# Antibody mutations at the surface of YbgC

The target was the bacterial acyl-CoA thioester hydrolase YbgC.

Target sequence: MSSPQIPMTGAVFRLQCRVIYADTDAAGVVYNATYLRYLEMGRTEMMRARGLPYSTIEKRGLILPVTESYLRYKAPARYDDLITIDTSLAEMKKVSCRFNYRIVLARENNTEQLLAKGFTVHACVDRQGKLTPFPADIRQTMNNLVQKG

Starting Fv, with heavy (HC) and light (LC) chains each numbered sequentially: VH: EVQLVESGGGVVQPGRSLRLSCAASGFTFRDYDMHWVRQAPGKGLEWVAVIYSIGFHPYYADSVKGRFTISRDNSKSTLYLQMNNLRAEDTAVYYCAREDLKRTRDGQQLIEILTYWGQGTLVTVSS VL: QSVLTQPPSVSAAPGQKVTISCSGSSSNIGSNFVSWYQQLPGTAPKLLIYDKNVRPSGIPDRFSGSKSGTSATLGITGLQTGDEADYYCGTYDDSLDAFVFGGGTKLTVL

Folding the sequences together gives this model.
């Protein structure tokens, strides 16, 4: 029985996020579905930092809906934790892309704790929902993110 | 000071069971993934099992799947290995180890390392 | 069989340099950095080096590591008789979601 591979092969973008009460459930830990919002925050800010905010992509008539998501939970995040959302663009295809993620928490002695890992897969579609290739300039910028420095 | 102390080893006949314990101190046990690693006499290290800090989705080497169960009691800072249906090839020194996750200086990668090891407990499976 | 492949033994004279290789795959060494463990006779393994040149306190700088593709190398310079030990590479394997070791290399200092 094997897990999906989730290698952080491209350049990693790091986003810190404070866990707030609205993120937690009755058990006092971050609710499992909230992690999908953390993944969205990670990829959104990664794309912004690399000159491709999603608003710019949408002005080009393109939408990147999520077609697959996967999360494996290893430890809970709790209220007031300062977590780091690692995001990398793992794969570019003609009409799709994949982001890989790790969510971590700083611990003692410069160690970290892995809280979750996962991926999302996105289609590139036009405003009518039809699959469309990434424009060449956008694809080139995204391909640079796939390569490790 | 981080300390890991294994106990519960001994001599048992094939087909019998043993339960190993690893007492942890000097760190917040519940925050760390823990491993069992074994070493047959005169042989190399063989990874046996891992359990996450909250106990979800333990993983096992194929050689022990279905026979061994890793568990933990975070309130007692103790790691366990329940070994059922023991075979002669399970004869080994069993080590517990704490996994640390370290980020590289450039921030790009996370490195899983087994930083702290106990001194081991010997299990001999012999008729 | 170990997931990672190491030569069974290496030897060199005191003061010389030796290297120990470790071969893996894209799911382990290709995606993750390698850590090295030293096991002196009759003792538990101990962490020796990770991430090229990051060493726990007490490990001298004559121990070094490198990684290329799906292979890693431990280098030891200025060999001393006290370096005689078994050396293991280890890394995380993304497909197994588990830690894996090499088969070990016995270093003899002659």
């Amino acid at each position: 029985m094997s897990s999906p591979q989730i290698p952080m092969t491209g350049a990693v973008f790091r986003l810190q996020c404070r866990v707030i009460y609205a993120d937690t459930d009755a058990a006092g830990v971050v609710y499992n579905a909230t992690y999908l919002r953390y993944l969205e925050m990670g990829r959104t800010e990664m794309m912004r930092a690399r000159g491709l905010p999603y608003s710019t992509i949408e002005k080009r008539g393109l939408i990147l809906p999520v077609t697959e998501s996967y999360l494996r939970y290893k430890a809970p995040a709790r209220y007031d934790d300062l977590i780091t959302i690692d995001t990398s663009l793992a794969e570019m295809k003609k009409v799709s892309c994949r982001f890989n993620y790790r969510i971590v928490l700083a611990r003692e002695n410069n160690t970290e704790q892995l809280l979750a890992k996962g991926f999302t897969v996105h289609a590139c579609v036009d405003r009518q929902g039809k699959l469309t290739p990434f424009p060449a300039d956008i694809r080139q910028t995204m391909n640079n993110l796939v390569q490790k420095g | 000071e981080v300390q890991l102390v294994e106990s519960g080893g001994g001599v048992v006949q094939p087909g019998r069971s043993l339960r190993l314990s690893c007492a942890a101190s000097g760190f917040t046990f519940r925050d760390y993934d823990m491993h069992w690693v074994r070493q047959a006499p005169g042989k190399g290290l063989e990874w046996v099992a891992v359990i996450y800090s909250i106990g979800f989705h333990p993983y096992y080497a194929d050689s022990v799947k279905g026979r061994f169960t890793i568990s933990r009691d975070n309130s007692k800072s103790t790691l366990y290995l329940q070994m059922n249906n023991l075979r002669a090839e399970d004869t080994a020194v069993y080590y517990c180890a704490r996994e640390d996750l370290k980020r590289t200086r450039d921030g790009q990668q996370l490195i899983e390392i087994l930083t702290y090891w106990g001194q081991g407990t010997l299990v001999t499976v012999s008729s | 069989q170990s997931v990672l492949t190491q030569p069974p033994s290496v030897s060199a004279a005191p003061g010389q340099k030796v290297t120990i290789s470790c071969s893996g795959s894209s799911s382990n060494i290709g995606s993750n950095f390698v850590s090295w463990y030293q096991q002196l006779p009759g003792t538990a393994p101990k962490l020796l080096i990770y991430d090229k040149n990051v060493r726990p306190s007490g490990i001298p700088d004559r121990f070094s590591g490198s990684k290329s593709g799906t292979s890693a190398t431990l280098g030891i310079t200025g060999l001393q008789t006290g370096d005689e030990a078994d050396y293991y590479c280890g890394t995380y394997d993304d497909s197994l979601d588990a830690f894996v070791f090499g088969g070990g290399t016995k270093l003899t200092v002659l």

All structures and outcomes described here were predicted computationally rather than measured.

## Design 1: HC I54->F / LC D94->S

HC I54 packed against target K74, A75 and P76, and LC D94 formed a salt bridge with target R102. Relative to the parent sequence, the mutations seemed to leave predicted complex formation unaffected, and were not kept. HC F54 covered the same patch, while LC S94 traded the bridge for a backbone hydrogen bond to target Q5. LC D97 lost its bridge to target R72. Gains and losses may have cancelled.

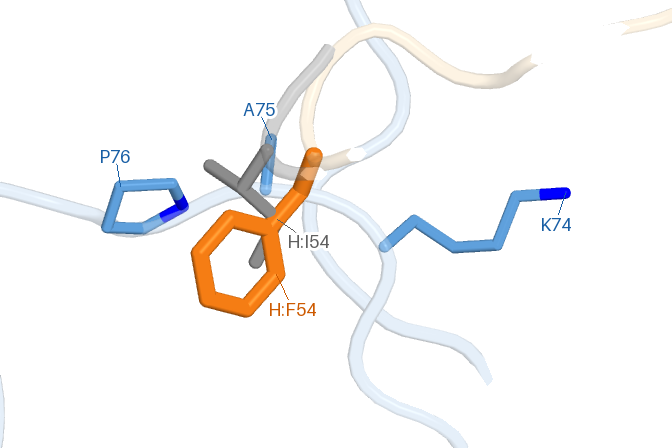
HC I54->F beside target K74, A75 and P76, with the old side chain gray, the new one orange and target residues blue. Throughout, dashed lines are the polar contacts of just the one model drawn; some don't hold up in repeat predictions, and the text doesn't count them.

## Design 2: HC L110->G / LC D97->N

HC L110 rested on target R102, and LC D97 paired with target R72, K74 and K117. The mutations appeared to compromise predicted binding severely. No reliable pose emerged, perhaps because a packing side chain and a complementary charge were removed together.

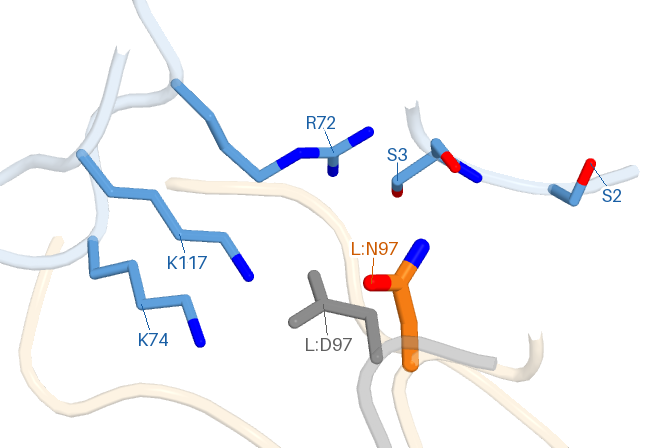
LC D97->N, laid onto the parent pose, near target R72, K74 and K117.

## Design 3: HC F56->Y / LC D94->E

HC F56 had no persistent target contact, whereas LC D94 bridged to target R102. This variant was predicted to bind more strongly and became the parent sequence. LC E94 kept the bridge and also packed against target Q5 and P7, while HC S53 gained a hydrogen bond to the target K74 backbone. Glutamate's longer reach was a plausible cause, although HC Y56, still without steady contact, could have helped indirectly.

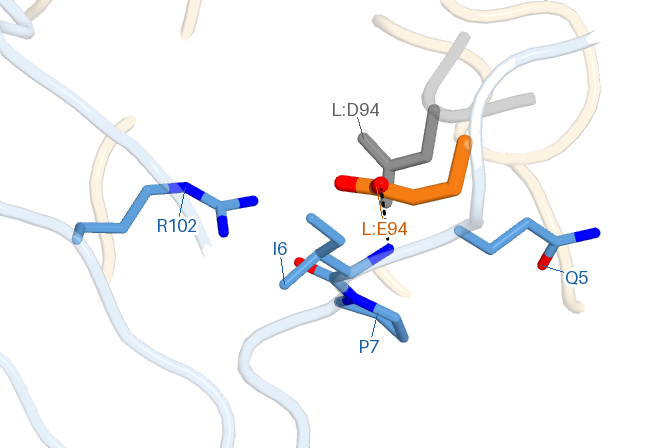
LC D94->E with target Q5, P7 and R102.

## Design 4: HC D100->K / HC L101->F

HC D100 lay against target T111. HC L101 hydrogen-bonded to target E112, backbone to backbone, and packed on target E112 and L114. Compared with the parent sequence, the mutations seemed to disfavor complex formation in the model. HC K100 still touched target T111, but HC F101 kept only the backbone bond. The pose shifted, bringing HC Y56 onto the target and costing HC D31 and HC Y52 contacts. Either the charge reversal or the bulkier ring could have been responsible.

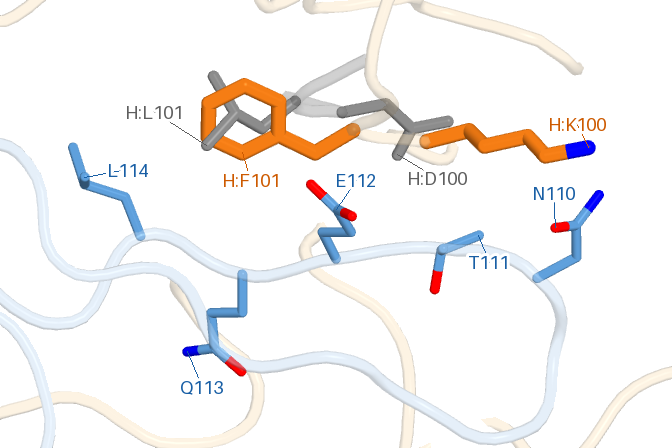
HC D100->K / HC L101->F against target T111, E112 and L114.

## Design 5: HC D31->Y

HC D31 packed on target R107 and Q113, with a salt bridge to the former and a backbone hydrogen bond to the latter. The mutation appeared to boost predicted binding and was carried forward. HC Y31 packed against target R107 and E108, and HC T28 and HC Y32 gained hydrogen bonds to target E108. Replacing an acid with an aromatic ring probably let the loop settle against this glutamate, outweighing the lost bridge.

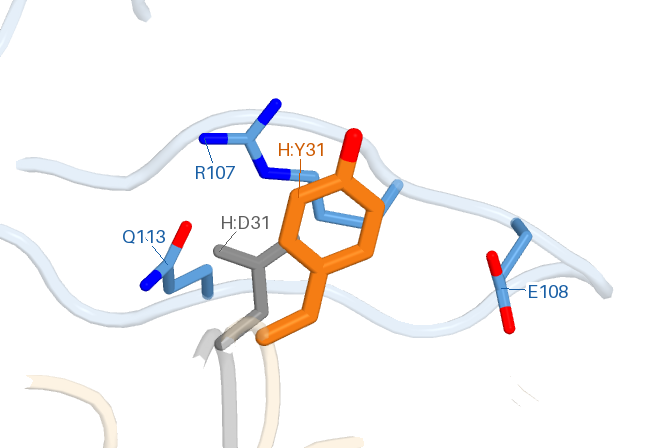
HC D31->Y with target R107, E108 and Q113.

## Design 6: HC D100->Y

HC D100 packed against target T111. Set against the parent sequence, the variant was a much weaker predicted binder. HC Y100 preserved that contact, but HC K102 lost its packing on target T111, as did HC L110 on target E112. The large, uncharged ring may have disturbed the arrangement of CDR-H3.

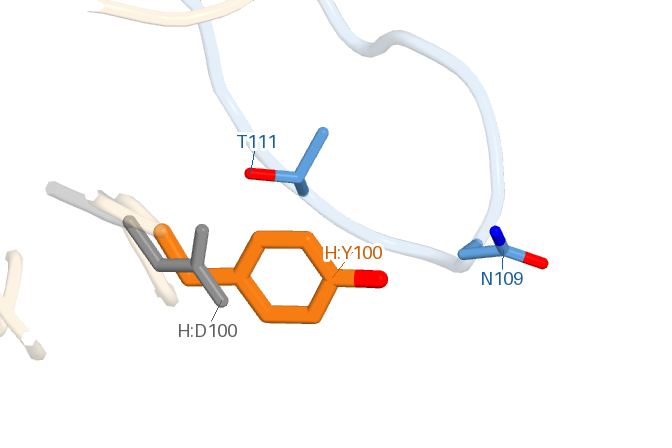
HC D100->Y near target N109 and T111.

## Design 7: HC H57->Y / LC E94->Y

HC H57 grazed target Y73, while LC E94 packed on target Q5 and P7 and bridged to target R102. Together, the mutations seemed to disfavor predicted complex formation. HC Y57 leaned on target R72, and LC Y94 retained the packing without the bridge. The lost charge may have mattered, but design 1 had tolerated its removal, so the cause remained uncertain.

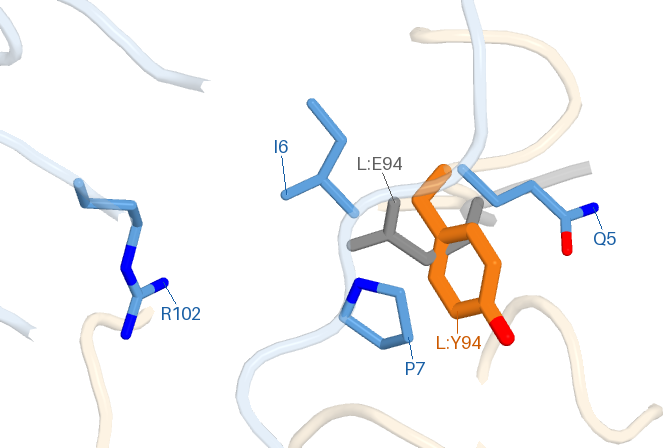
LC E94->Y with target Q5, P7 and R102.

## Design 8: HC R103->N

HC R103 formed salt bridges with target D86 and E112 and packed against target R14 despite their like charges. The mutation appeared to compromise predicted binding heavily, and the complex could not be placed with confidence. A short, neutral asparagine presumably could not span these acids.

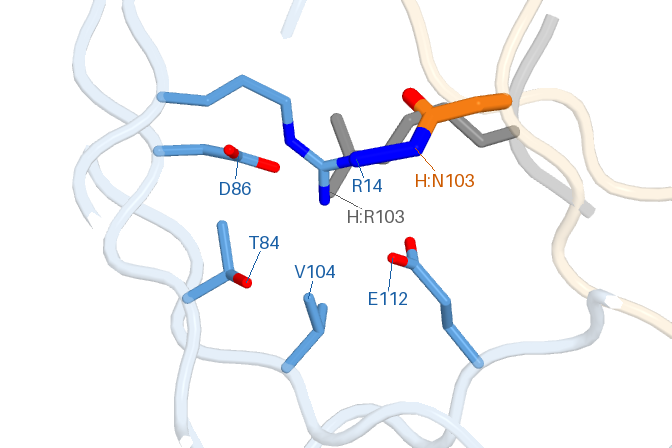
HC R103->N with target R14, D86 and E112.

## Design 9: LC D97->G

In the current parent sequence, LC D97 only brushed target S3, R72 and K117. The glycine variant was modelled as a weaker binder. LC G97 made no stable contact, LC E94 slipped off target P7, and HC contacts with target E108 thinned. Even a loosely placed acid may have complemented this basic patch, or glycine may have loosened the loop.

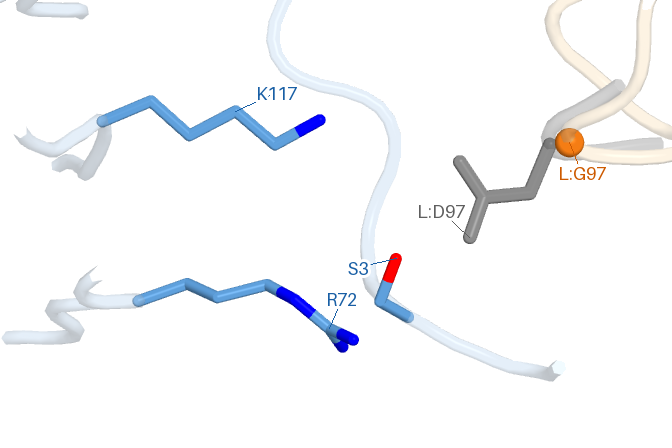
LC D97->G near target S3, R72 and K117.

## Design 10: HC D100->R

The original HC D100 rested on target T111. Relative to the parent sequence, arginine seemed to strongly disfavor predicted complex formation. HC R100 added hydrogen bonds to target T111 and the target N109 backbone, but HC Y32 lost target E108 and HC D33 lost its salt bridge to target K74. As with lysine and tyrosine, a larger, non-acidic residue here apparently unsettled its neighbors.

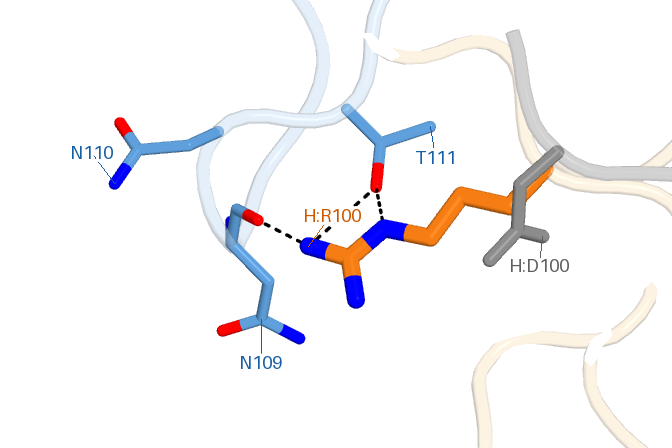
HC D100->R with target N109, N110 and T111.

## Design 11: HC F27->N / HC S53->H

HC F27 had marginal contact with target E108, and HC S53 hydrogen-bonded to target Q113. The pair appeared to reduce predicted binding sharply. HC H53 kept the bond and added packing on target A75 and Q113, but HC N27 made no lasting contact, and HC T28, HC Y31 and HC Y32 all lost interactions with target E108. The phenylalanine may have supported CDR-H1, or the histidine may have displaced it.

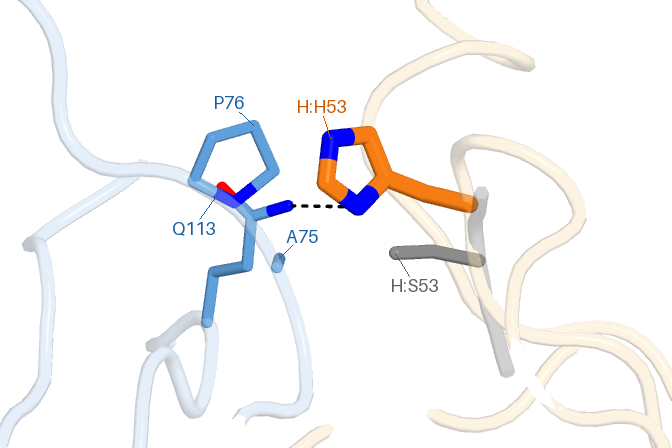
HC S53->H with target A75, P76 and Q113.

## Design 12: HC Y52->D / HC L110->Y

HC Y52 packed on target K74, and HC L110 on target R102 and E112. This variant was expected to bind more weakly than the parent sequence. HC Y110 packed on target M8 and R102 and hydrogen-bonded to target D86. HC D52, however, scarcely reached target K74, and HC D33 lost its bridge to that lysine, which may have been better served by a ring than by another acid.

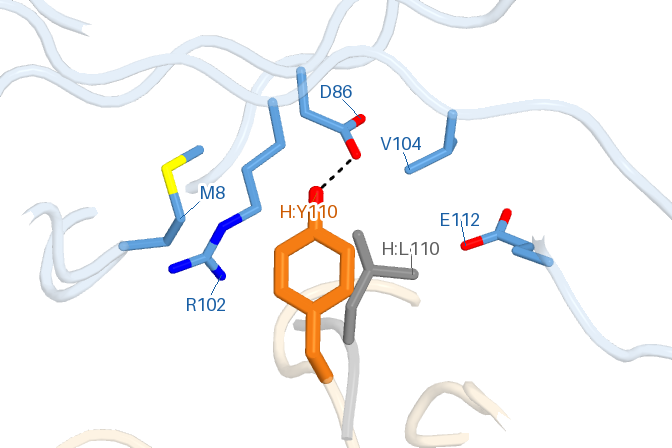
HC L110->Y with target M8, D86, R102 and E112.

## Design 13: HC T28->H / HC K102->S

HC T28 bonded to target E108 through both backbone and side chain. HC K102 hydrogen-bonded to the target N109 backbone and packed on target T111. The mutations seemed to disfavor predicted complex formation markedly. HC H28 still engaged target E108, without the backbone bond, while HC S102 was apparently too short to reach target N109. HC Y31 and HC Y32 also lost packing, suggesting a weakened hold on the whole target loop.

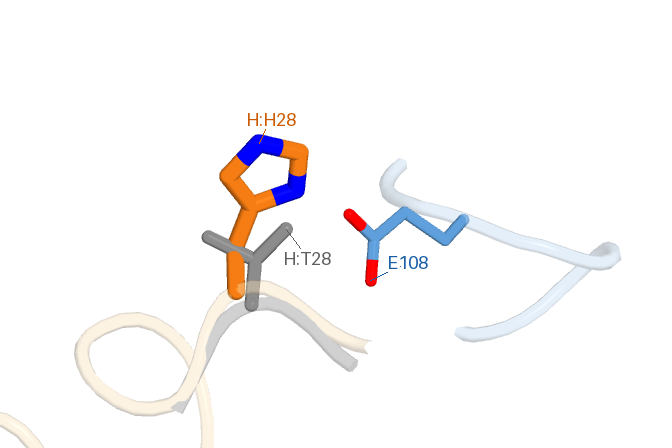
HC T28->H beside target E108.

## Design 14: HC K102->R / LC S31->L

HC K102 engaged the target N109 backbone and target T111, while LC S31 lay at the fringe of target P7 and T9. The mutations appeared to improve predicted binding, and both entered the parent sequence. HC R102 kept the hydrogen bond, though not the packing, and LC L31 packed on target P7 in place of LC E94. Leucine's nonpolar contact with proline offered a reasonable explanation, but neither mutation was tested alone.

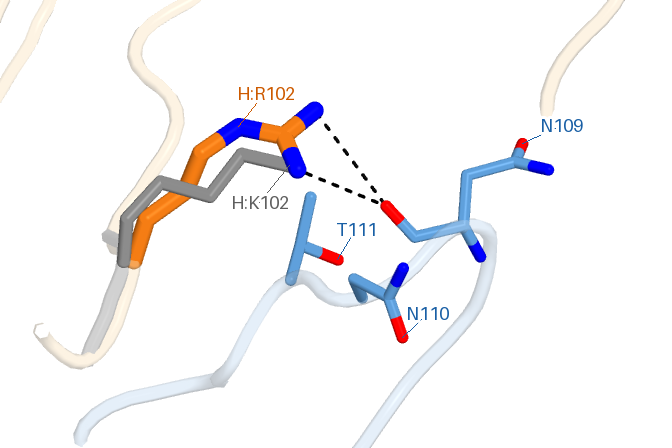
HC K102->R with target N109, N110 and T111.

## Design 15: HC Y52->F / HC R103->K

HC Y52 lay against target K74, and HC R103 bridged target D86 and E112 beside target R14. The variant was a far weaker predicted binder than the parent sequence. HC F52 preserved the packing, whereas HC K103 lost the bridges and stayed near the like-charged target R14. Together with design 8, this suggested that arginine's broad guanidinium group was needed, although the missing tyrosine hydroxyl could have contributed.

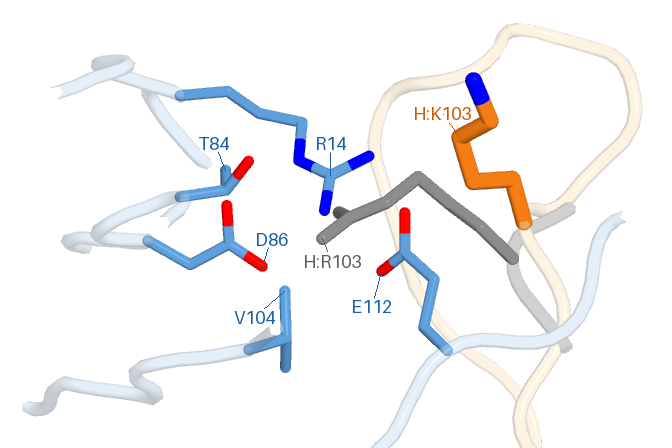
HC R103->K with target R14, D86 and E112.

## Design 16: HC I54->G / HC Q108->D

HC I54 covered target K74, A75 and P76, while HC Q108 packed on target V12 and hydrogen-bonded to its backbone. The mutations seemed to disfavor complex formation in the prediction. HC G54 exchanged its packing for a backbone bond with target K74, and HC D108 kept its packing but lost the hydrogen bond. Either shortened residue could have accounted for the decline.

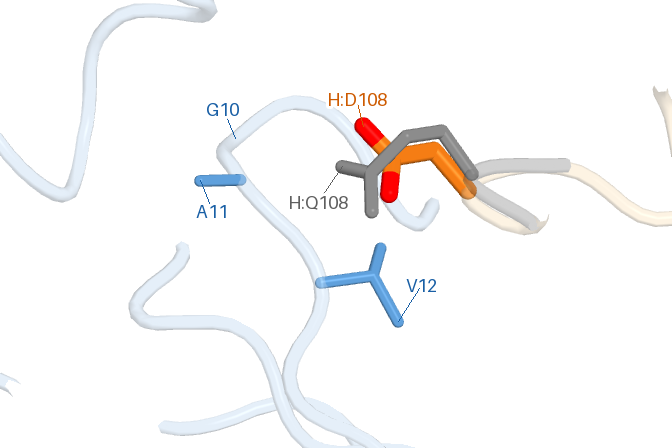
HC Q108->D near target G10, A11 and V12.

## Design 17: HC Q108->D

The mutation of HC Q108, the partner of target V12, was next made alone. It appeared to compromise predicted binding. HC D108 still packed on target V12 and gained a salt bridge to target K148, but again lacked the backbone bond. Glutamine's longer, hydrogen-donating amide probably suited this site better.

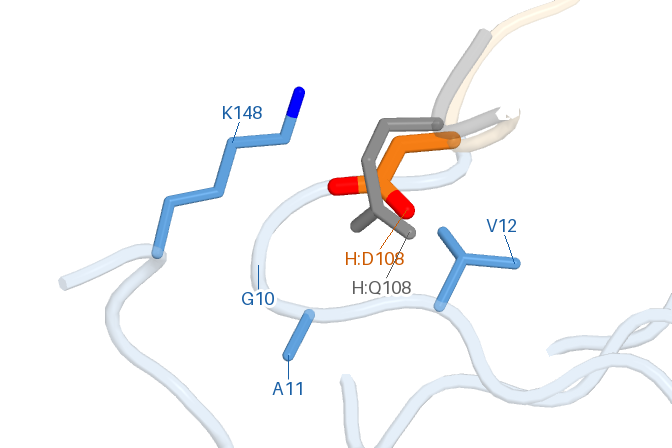
HC Q108->D with target V12 and K148.

## What the predictions favored

Design 14 was the best overall, with a confidently modelled interface and far better predicted binding than the starting Fv. It carried HC D31->Y / HC F56->Y / HC K102->R / LC S31->L / LC D94->E.

Final sequence: VH: EVQLVESGGGVVQPGRSLRLSCAASGFTFRYYDMHWVRQAPGKGLEWVAVIYSIGYHPYYADSVKGRFTISRDNSKSTLYLQMNNLRAEDTAVYYCAREDLRRTRDGQQLIEILTYWGQGTLVTVSS VL: QSVLTQPPSVSAAPGQKVTISCSGSSSNIGLNFVSWYQQLPGTAPKLLIYDKNVRPSGIPDRFSGSKSGTSATLGITGLQTGDEADYYCGTYDESLDAFVFGGGTKLTVL

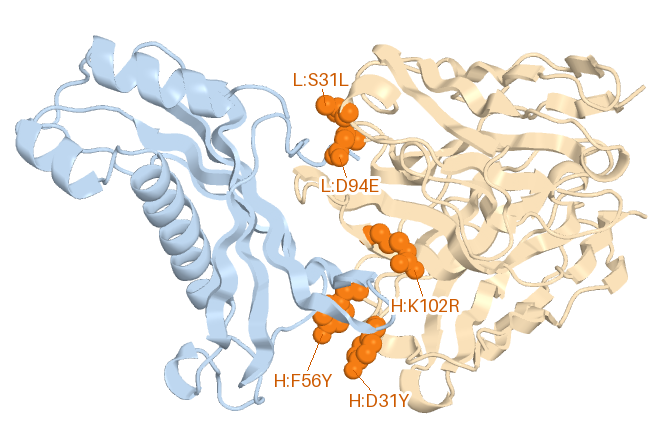
The final complex, with the target pale blue, the binder pale orange and mutated side chains as orange spheres.

The predictions favored a firm hold on target R107 to L114. Tyrosine at HC 31 packed on target R107 and E108, supported by hydrogen bonds from HC T28 and HC Y32. CDR-H3 did best with a small acid at HC 100, leucine at HC 101, a long basic residue at HC 102, and arginine at HC 103 to pair with target D86 and E112. Glutamine at HC 108 suited the target V12 backbone.

Elsewhere, the preferred designs placed an aromatic HC 52 and a hydrophobic HC 54 against target K74 to P76, and leucines at HC 110 and LC 31 against target R102 and P7, respectively, though this evidence came from paired mutations. Acids at HC 33, LC 94 and LC 97 complemented the target's basic residues.

The predictions argued against bulky or basic residues at HC 100, replacing HC R103, removing the side chain of LC D97, and aspartate at HC 108. New hydrogen bonds or salt bridges did not help when they came at the expense of established contacts, particularly those around target E108.